Scientist: The target is a four helix bundle protein from Eubacteriales, with this sequence: MSVKSYKELLVWQKAMLLTEETYRLAKLLPREELYALSGQMRRAAVSIPSNIAEGQARSSTKEFVNFLSIARGSTAELETQLTICVRLKYLQQSQTGPALSLCSEVGKMLNALIGKLSAAH

The starting binder is a nanobody: QVQLQESGGGLVQAGGSLRLSCAASEHTFSSYVMGWFRQAPGKEREFVAAIEVGYSFTYYADSVKGRFTISRDNAKRTQYLQMSSLKPEDTAVYYCAASPDDYGSIHPDDFDYWGQGTQVTVSS

Folding the sequences together gives this model.
Amino acid sequence: MSVKSYKELLVWQKAMLLTEETYRLAKLLPREELYALSGQMRRAAVSIPSNIAEGQARSSTKEFVNFLSIARGSTAELETQLTICVRLKYLQQSQTGPALSLCSEVGKMLNALIGKLSAAH
Amino acid sequence: QVQLQESGGGLVQAGGSLRLSCAASEHTFSSYVMGWFRQAPGKEREFVAAIEVGYSFTYYADSVKGRFTISRDNAKRTQYLQMSSLKPEDTAVYYCAASPDDYGSIHPDDFDYWGQGTQVTVSS
Repeated sequence: MSVKSYKELLVWQKAMLLTEETYRLAKLLPREELYALSGQMRRAAVSIPSNIAEGQARSSTKEFVNFLSIARGSTAELETQLTICVRLKYLQQSQTGPALSLCSEVGKMLNALIGKLSAAH
Repeated sequence: QVQLQESGGGLVQAGGSLRLSCAASEHTFSSYVMGWFRQAPGKEREFVAAIEVGYSFTYYADSVKGRFTISRDNAKRTQYLQMSSLKPEDTAVYYCAASPDDYGSIHPDDFDYWGQGTQVTVSS
């Protein structure tokens, strides 16, 4: 892999967009969720691009894969939390559509990147 | 064997506009990212713009943001680079490139298919 910076990874770029969208949605939740579901969503969202970046900055492919796996886990966590928001009627399905689409895309890109890096090792 | 063919290059005065086109052979179905790179004499090939096949997401180098627009016509399987407010420092050979890898990257070594390039010359 020839990437010199995590900013050259499209998955990082999409994870940044997902974080922005999540923060917008989190503001729509009831005030009682500020330090509960809303806070958990924001932490999960930030974790995704943060772990991609930290993994790329590490010295080994094995470490990179480990951090990408953490990012993948946070993506699934966030997807679940967005789904919870719809089921609790805090958000409408149409409001979460863009964020859920980004979760799906980020998850697929993380799987592809992990597979590429694991096969190369 | 994917073949990429650029067109639309030429000579233009500073402040002018050009539109580059990139057409792909029948094998571009597997590409995930289409991109434009450029190389001035004596310099490394550098990223200009990219678009994800099947999605609306576009990416630009800082040096061209606000001046260049990448777009795609899915029916024609053709990418376009609309260049506006051209500067002499935009003078380069412009290359169309494709990546079939679904993990996504804008690093030139992650693009497997390249066109032969089209010259863009911006006079002062």

Where does it sit on the target?

Colleague: The structures and the shifts in binding are all computed predictions, not measurements. Numbering is sequential along each chain, with no antibody scheme. The site covers the target's N-terminal loop and two helical stretches, one around Leu10, Gln13 and Lys14, the other from Glu105 to Leu117. Binder Val33, Glu52, Tyr59 and Ile106 surround target Leu10, while CDR3 also reaches the target's N-terminus and Lys116.

Scientist: What happens with Tyr103Gln, His107Leu and Asp110Thr, all in CDR3?

Colleague: That variant is predicted to bind more weakly than the starting design, which remains the parent, the best design so far. In the parent, Tyr103 lies against target Ala112, Leu113 and Lys116, His107 hydrogen-bonds to the backbone of target Ser2, and Asp110 grazes target Ser2 and Val3. Losing the aromatic ring or that hydrogen bond could matter, but the variant has no reliable pose to inspect.

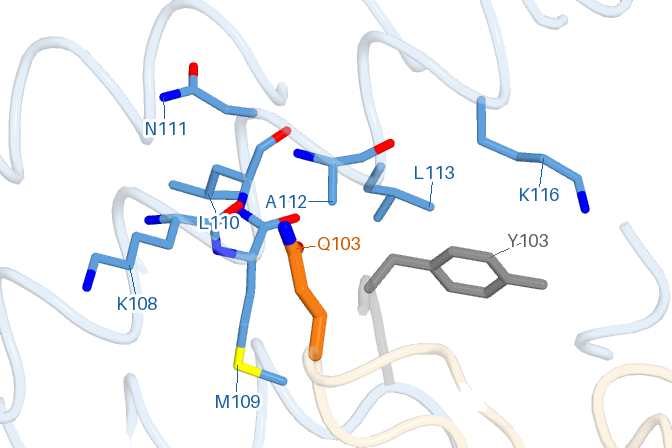
Tyr103Gln is overlaid on the parent's pose, with the old side chain gray, the new one orange, and target residues including Ala112, Leu113 and Lys116 blue. Only one of the repeated predictions is pictured each time, with dashes for its possible hydrogen bonds; some don't hold up in repeat predictions, and the text doesn't count them.

Scientist: How about Tyr59Lys in CDR2, with Asp102Glu and Ser105Tyr in CDR3?

Colleague: Predicted affinity is lower, and the binder's placement is uncertain. Tyr59 normally rests on target Leu10 and Gln13. Asp102 only brushes target Met109 and Ala112, as Ser105 does target Val3, Glu8 and Leu10. Lysine may cover leucine less well than a ring does, or the new tyrosine may crowd the site.

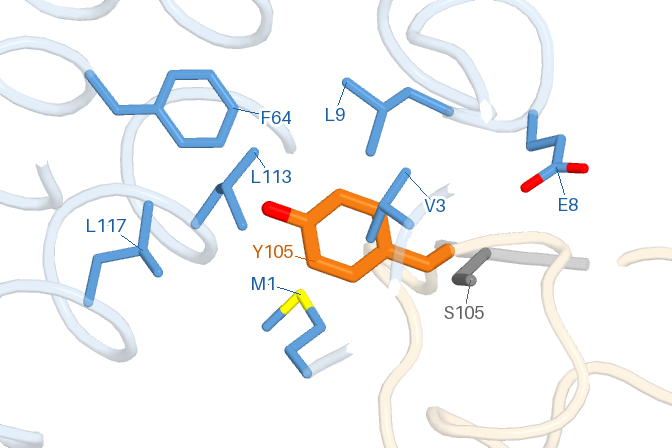
Ser105Tyr is shown with target residues including Val3, Glu8 and Leu9.

Scientist: And Val33Trp in CDR1 with His107Arg?

Colleague: That pair gives a predicted loss. Val33 touches target Leu10, and His107 fits against target Ser2, Val3 and Glu8. Both replacements are larger, so crowding is plausible, though the new contacts are unresolved.

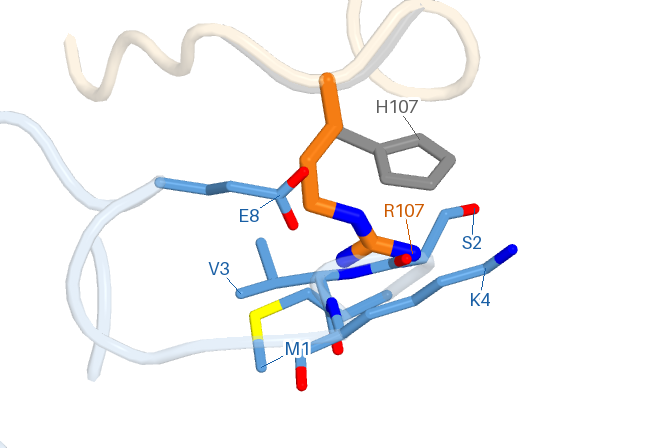
His107Arg is overlaid on the parent's pose beside target Ser2, Val3 and Glu8.

Scientist: What does Tyr103Arg do alone?

Colleague: It is predicted to be damaging, and it leaves no trustworthy pose. The tyrosine's patch on the target combines nonpolar Ala112 and Leu113 with positive Lys116. That probably suits an aromatic ring better than a flexible side chain with a polar or positive tip.

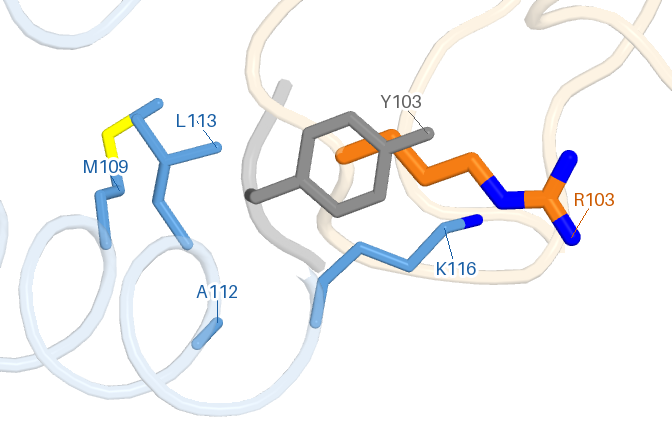
Tyr103Arg is overlaid on the parent's pose near target Met109, Ala112, Leu113 and Lys116.

Scientist: What about Tyr59His with Gly104Ser in CDR3?

Colleague: The variant is predicted to bind more weakly. Histidine offers target Leu10 and Gln13 a smaller, more polar ring, and serine adds a side chain where glycine skims target Leu9, Leu10 and Met109. Either could be responsible, and the modelled complex is too uncertain to say.

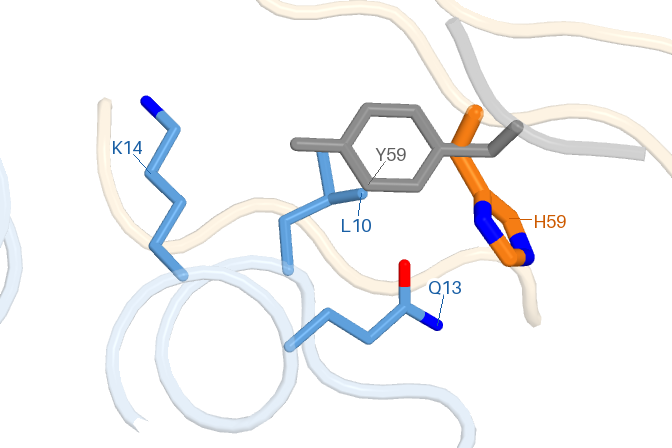
Tyr59His appears with target Leu10, Gln13 and Lys14.

Scientist: And Gly104Ala with Asp109Asn, further along CDR3?

Colleague: Predicted affinity falls, with no dependable binding geometry. Alanine adds a methyl group near target Leu10 and Met109, while asparagine removes the charge from a residue resting on target Ser2. Their effects can't be separated here.

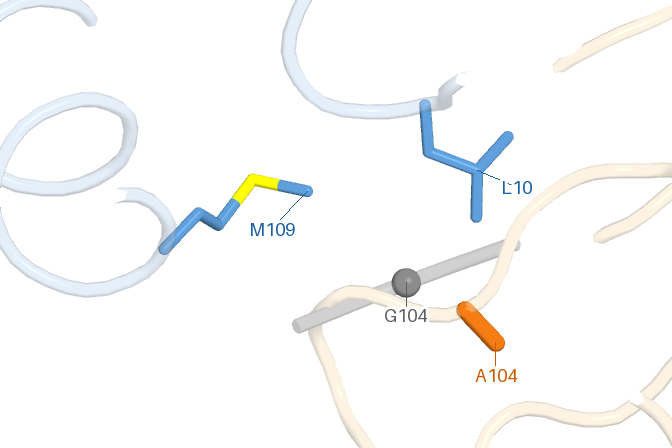
Gly104Ala is drawn with target Leu10 and Met109.

Scientist: How does Gly104Ile fare by itself?

Colleague: It brings a predicted loss. A hydrophobic side chain might seem a natural partner for target Leu10 and Met109, but glycine's light contact needn't mean there is a cavity to fill. With the pose unsettled, I can only infer that the loop needs glycine's small size or backbone freedom.

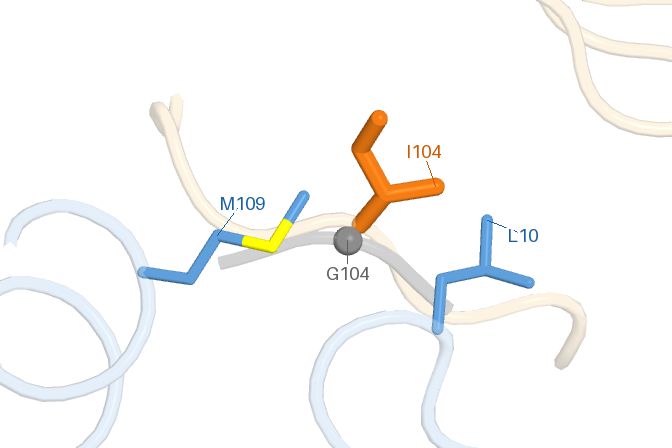
Gly104Ile is shown beside target Leu10 and Met109.

Scientist: What of Tyr103Lys, His107Ile and Asp109Thr?

Colleague: Together they are predicted to be damaging, and their new contacts can't be assigned. Lysine would replace the ring with a positive charge near target Lys116, as arginine would. Isoleucine cannot make histidine's side-chain hydrogen bond to target Ser2, and threonine alters another contact with that serine.

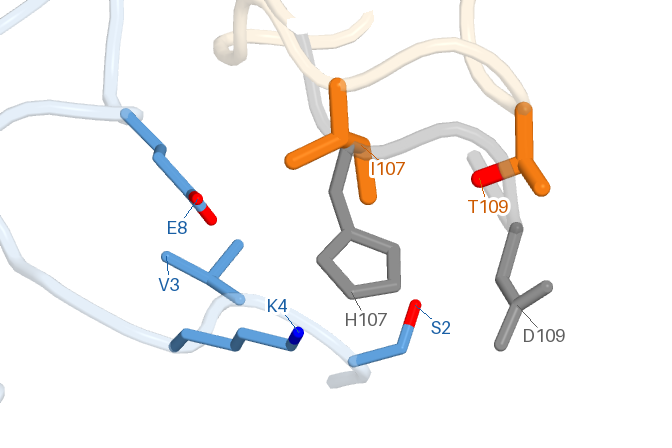
His107Ile and Asp109Thr appear with target Ser2, Val3, Lys4 and Glu8.

Scientist: And Gly104Met?

Colleague: Predicted affinity is lower, again without a clear pose. Methionine is unbranched and more adaptable than isoleucine, so branching alone is unlikely to be the problem. Glycine's spot beside target Leu10 and Met109 may have little room for any side chain.

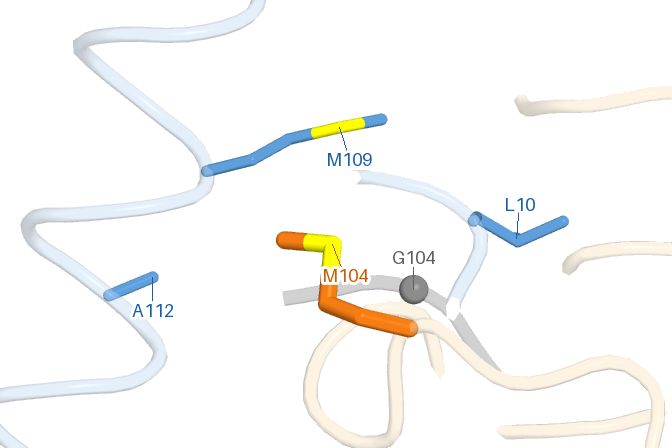
Gly104Met is drawn with target Leu10, Met109 and Ala112.

Scientist: What about Phe57Trp in CDR2, with Ser105Ala and Ile106Leu in CDR3?

Colleague: This variant is predicted to bind more weakly. In the parent, Phe57 lies against target Lys14, Leu17 and Leu102. Ile106 contacts target Glu8 and Leu10 and shares a backbone hydrogen bond with that glutamate, which Ser105 just grazes. Even conservative changes may disturb such a fit, although the variant can't be placed well enough to tell.

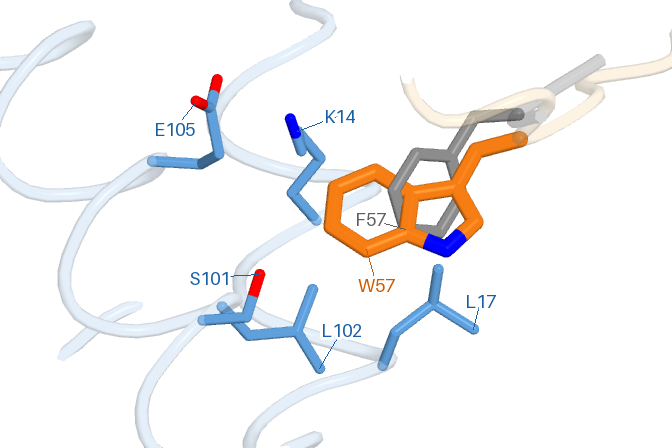
Phe57Trp is shown with target residues including Lys14, Leu17 and Leu102.

Scientist: What does Asp110Asn do?

Colleague: It gives a predicted loss and an uncertain pose. Asparagine keeps roughly the shape but drops the charge, so the charge may matter. The aspartate's faint contacts with target Ser2 and Val3 don't explain the result.

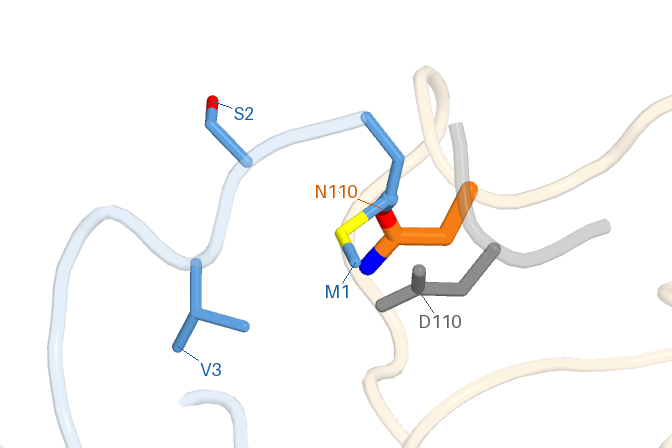
Asp110Asn appears beside target Met1, Ser2 and Val3.

Scientist: And Asp101Asn, also in CDR3?

Colleague: That variant is predicted to bind more tightly and becomes the parent. Asp101 forms a salt bridge with target Lys116, whereas Asn101 has no persistent target contact, so the contacts don't account for the gain. One possibility is that the bridge fails to repay the cost of stripping water from the charged aspartate.

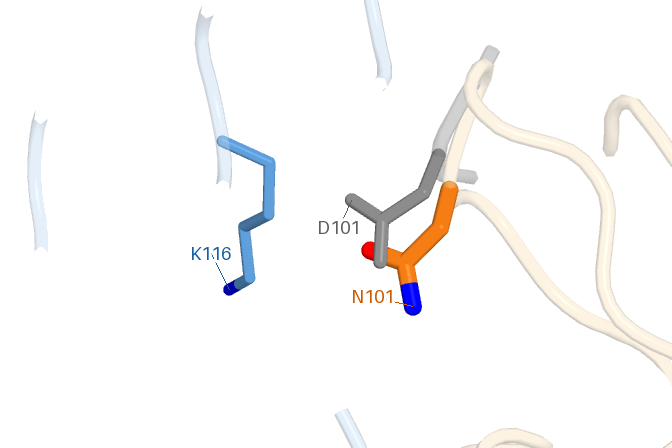
Asp101Asn is drawn with target Lys116.

Scientist: From that parent, what about Tyr55Gly in CDR2 and Pro100Lys in CDR3?

Colleague: Predicted affinity is lower, so neither is kept. Tyr55 leans on target Glu105, and glycine gives up that contact. Binder Val33 also loses its hold on target Leu10. Position 100 has no lasting target contact before or after, but removing proline and adding glycine could each loosen a loop.

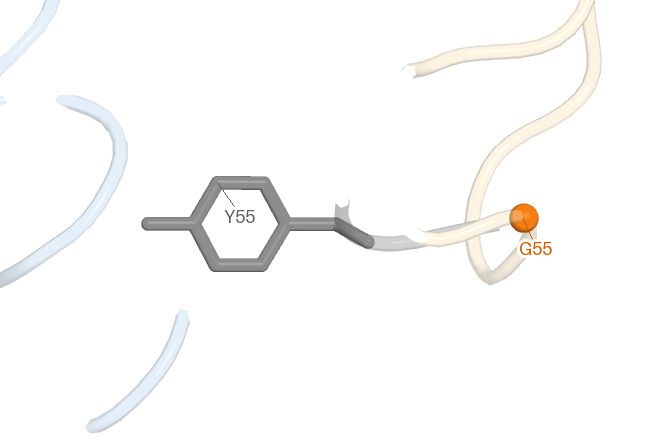
The Tyr55Gly site is shown with the parent overlaid on the variant's pose.

Scientist: How do Ser30Asn in CDR1 and Glu52Tyr and Tyr55Ile in CDR2 fare?

Colleague: The combination is predicted to be advantageous, and all three pass into the new parent. Glu52 has a salt bridge with target Lys14 but also sits near the like charge of target Glu105. Tyr52 instead lies against target Leu10 and Met109. Ile55 keeps the contact with target Glu105 and adds target Lys14, while binder Asp110 gains a hydrogen bond to target Ser2. Position 30 makes no stable contact either way. Less repulsion and more nonpolar packing are plausible reasons, but no single change can take the credit.

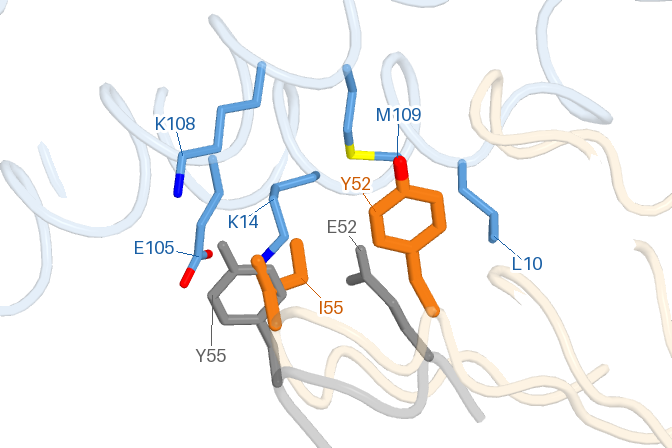
Tyr55Ile and Glu52Tyr appear with target residues including Leu10, Lys14, Glu105 and Met109.

Scientist: What about Tyr32Pro in CDR1 with Ser99Asp in CDR3?

Colleague: They give a predicted gain, and both are kept. Neither position consistently touches the target, before or after. Elsewhere, binder Asn101 now meets target Lys116 and binder Tyr103 reaches target Leu117. Binder Asp102 loses its contact with target Ala112, and binder His107 loses its hydrogen bond to target Ser2. That suggests an indirect effect through loop shape.

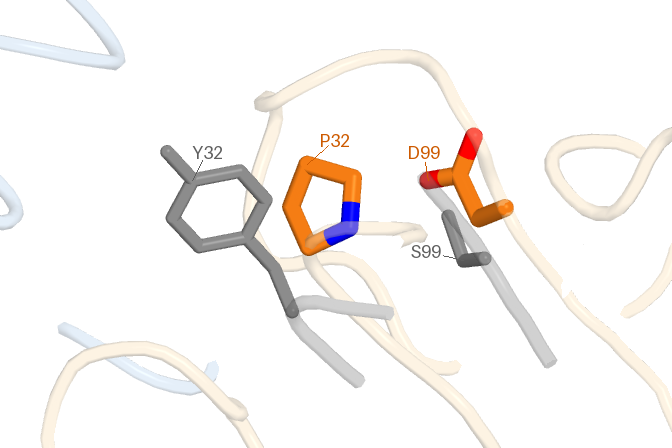
Tyr32Pro and Ser99Asp are shown with no target residue close enough to draw.

Scientist: Which design is best overall?

Colleague: The one carrying Ser30Asn, Tyr32Pro, Glu52Tyr, Tyr55Ile, Ser99Asp and Asp101Asn. Its predicted affinity is far higher than the starting design's, and its interface is modelled with confidence. Its sequence is: QVQLQESGGGLVQAGGSLRLSCAASEHTFNSPVMGWFRQAPGKEREFVAAIYVGISFTYYADSVKGRFTISRDNAKRTQYLQMSSLKPEDTAVYYCAADPNDYGSIHPDDFDYWGQGTQVTVSS

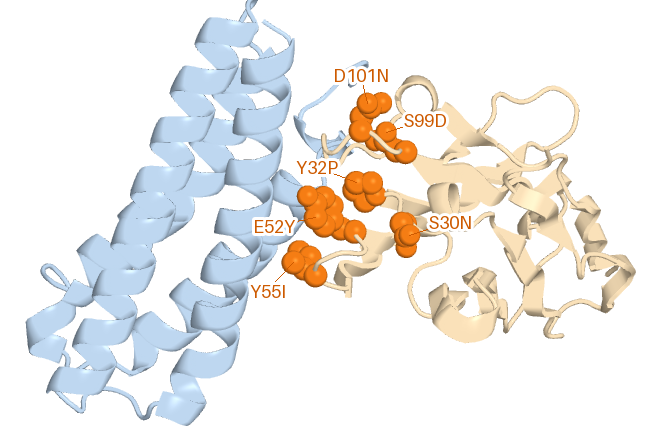
The whole final complex is shown with the target pale blue, the binder pale orange, and side chains that differ from the start as orange spheres.

Scientist: So what does this target want from a binder?

Colleague: The predictions favor nonpolar and aromatic side chains around target Leu10, supplied by binder Val33, Tyr52, Phe57, Tyr59 and Ile106. Near target Met109 and Glu105, they favor the uncharged Tyr52 and Ile55, though only as part of a combined change. Binder Gly104 and Ile106 form backbone hydrogen bonds with target Leu10 and Glu8, respectively.

In CDR3 they also favor aromatic Tyr103 against target Leu113, Lys116 and Leu117, and neutral Asn101 hydrogen-bonding to that lysine. His107 and an acidic Asp110 hold the target's N-terminus. Single changes argue against bulk at binder position 104, a positive side chain at 103 and neutralizing 110. Combined changes suggest, less firmly, keeping Tyr59, His107 and a side chain at 55. Neither starting salt bridge survives in the best design, so the predictions favor close packing and hydrogen bonds here, possibly supported by loop residues that make no steady contact themselves.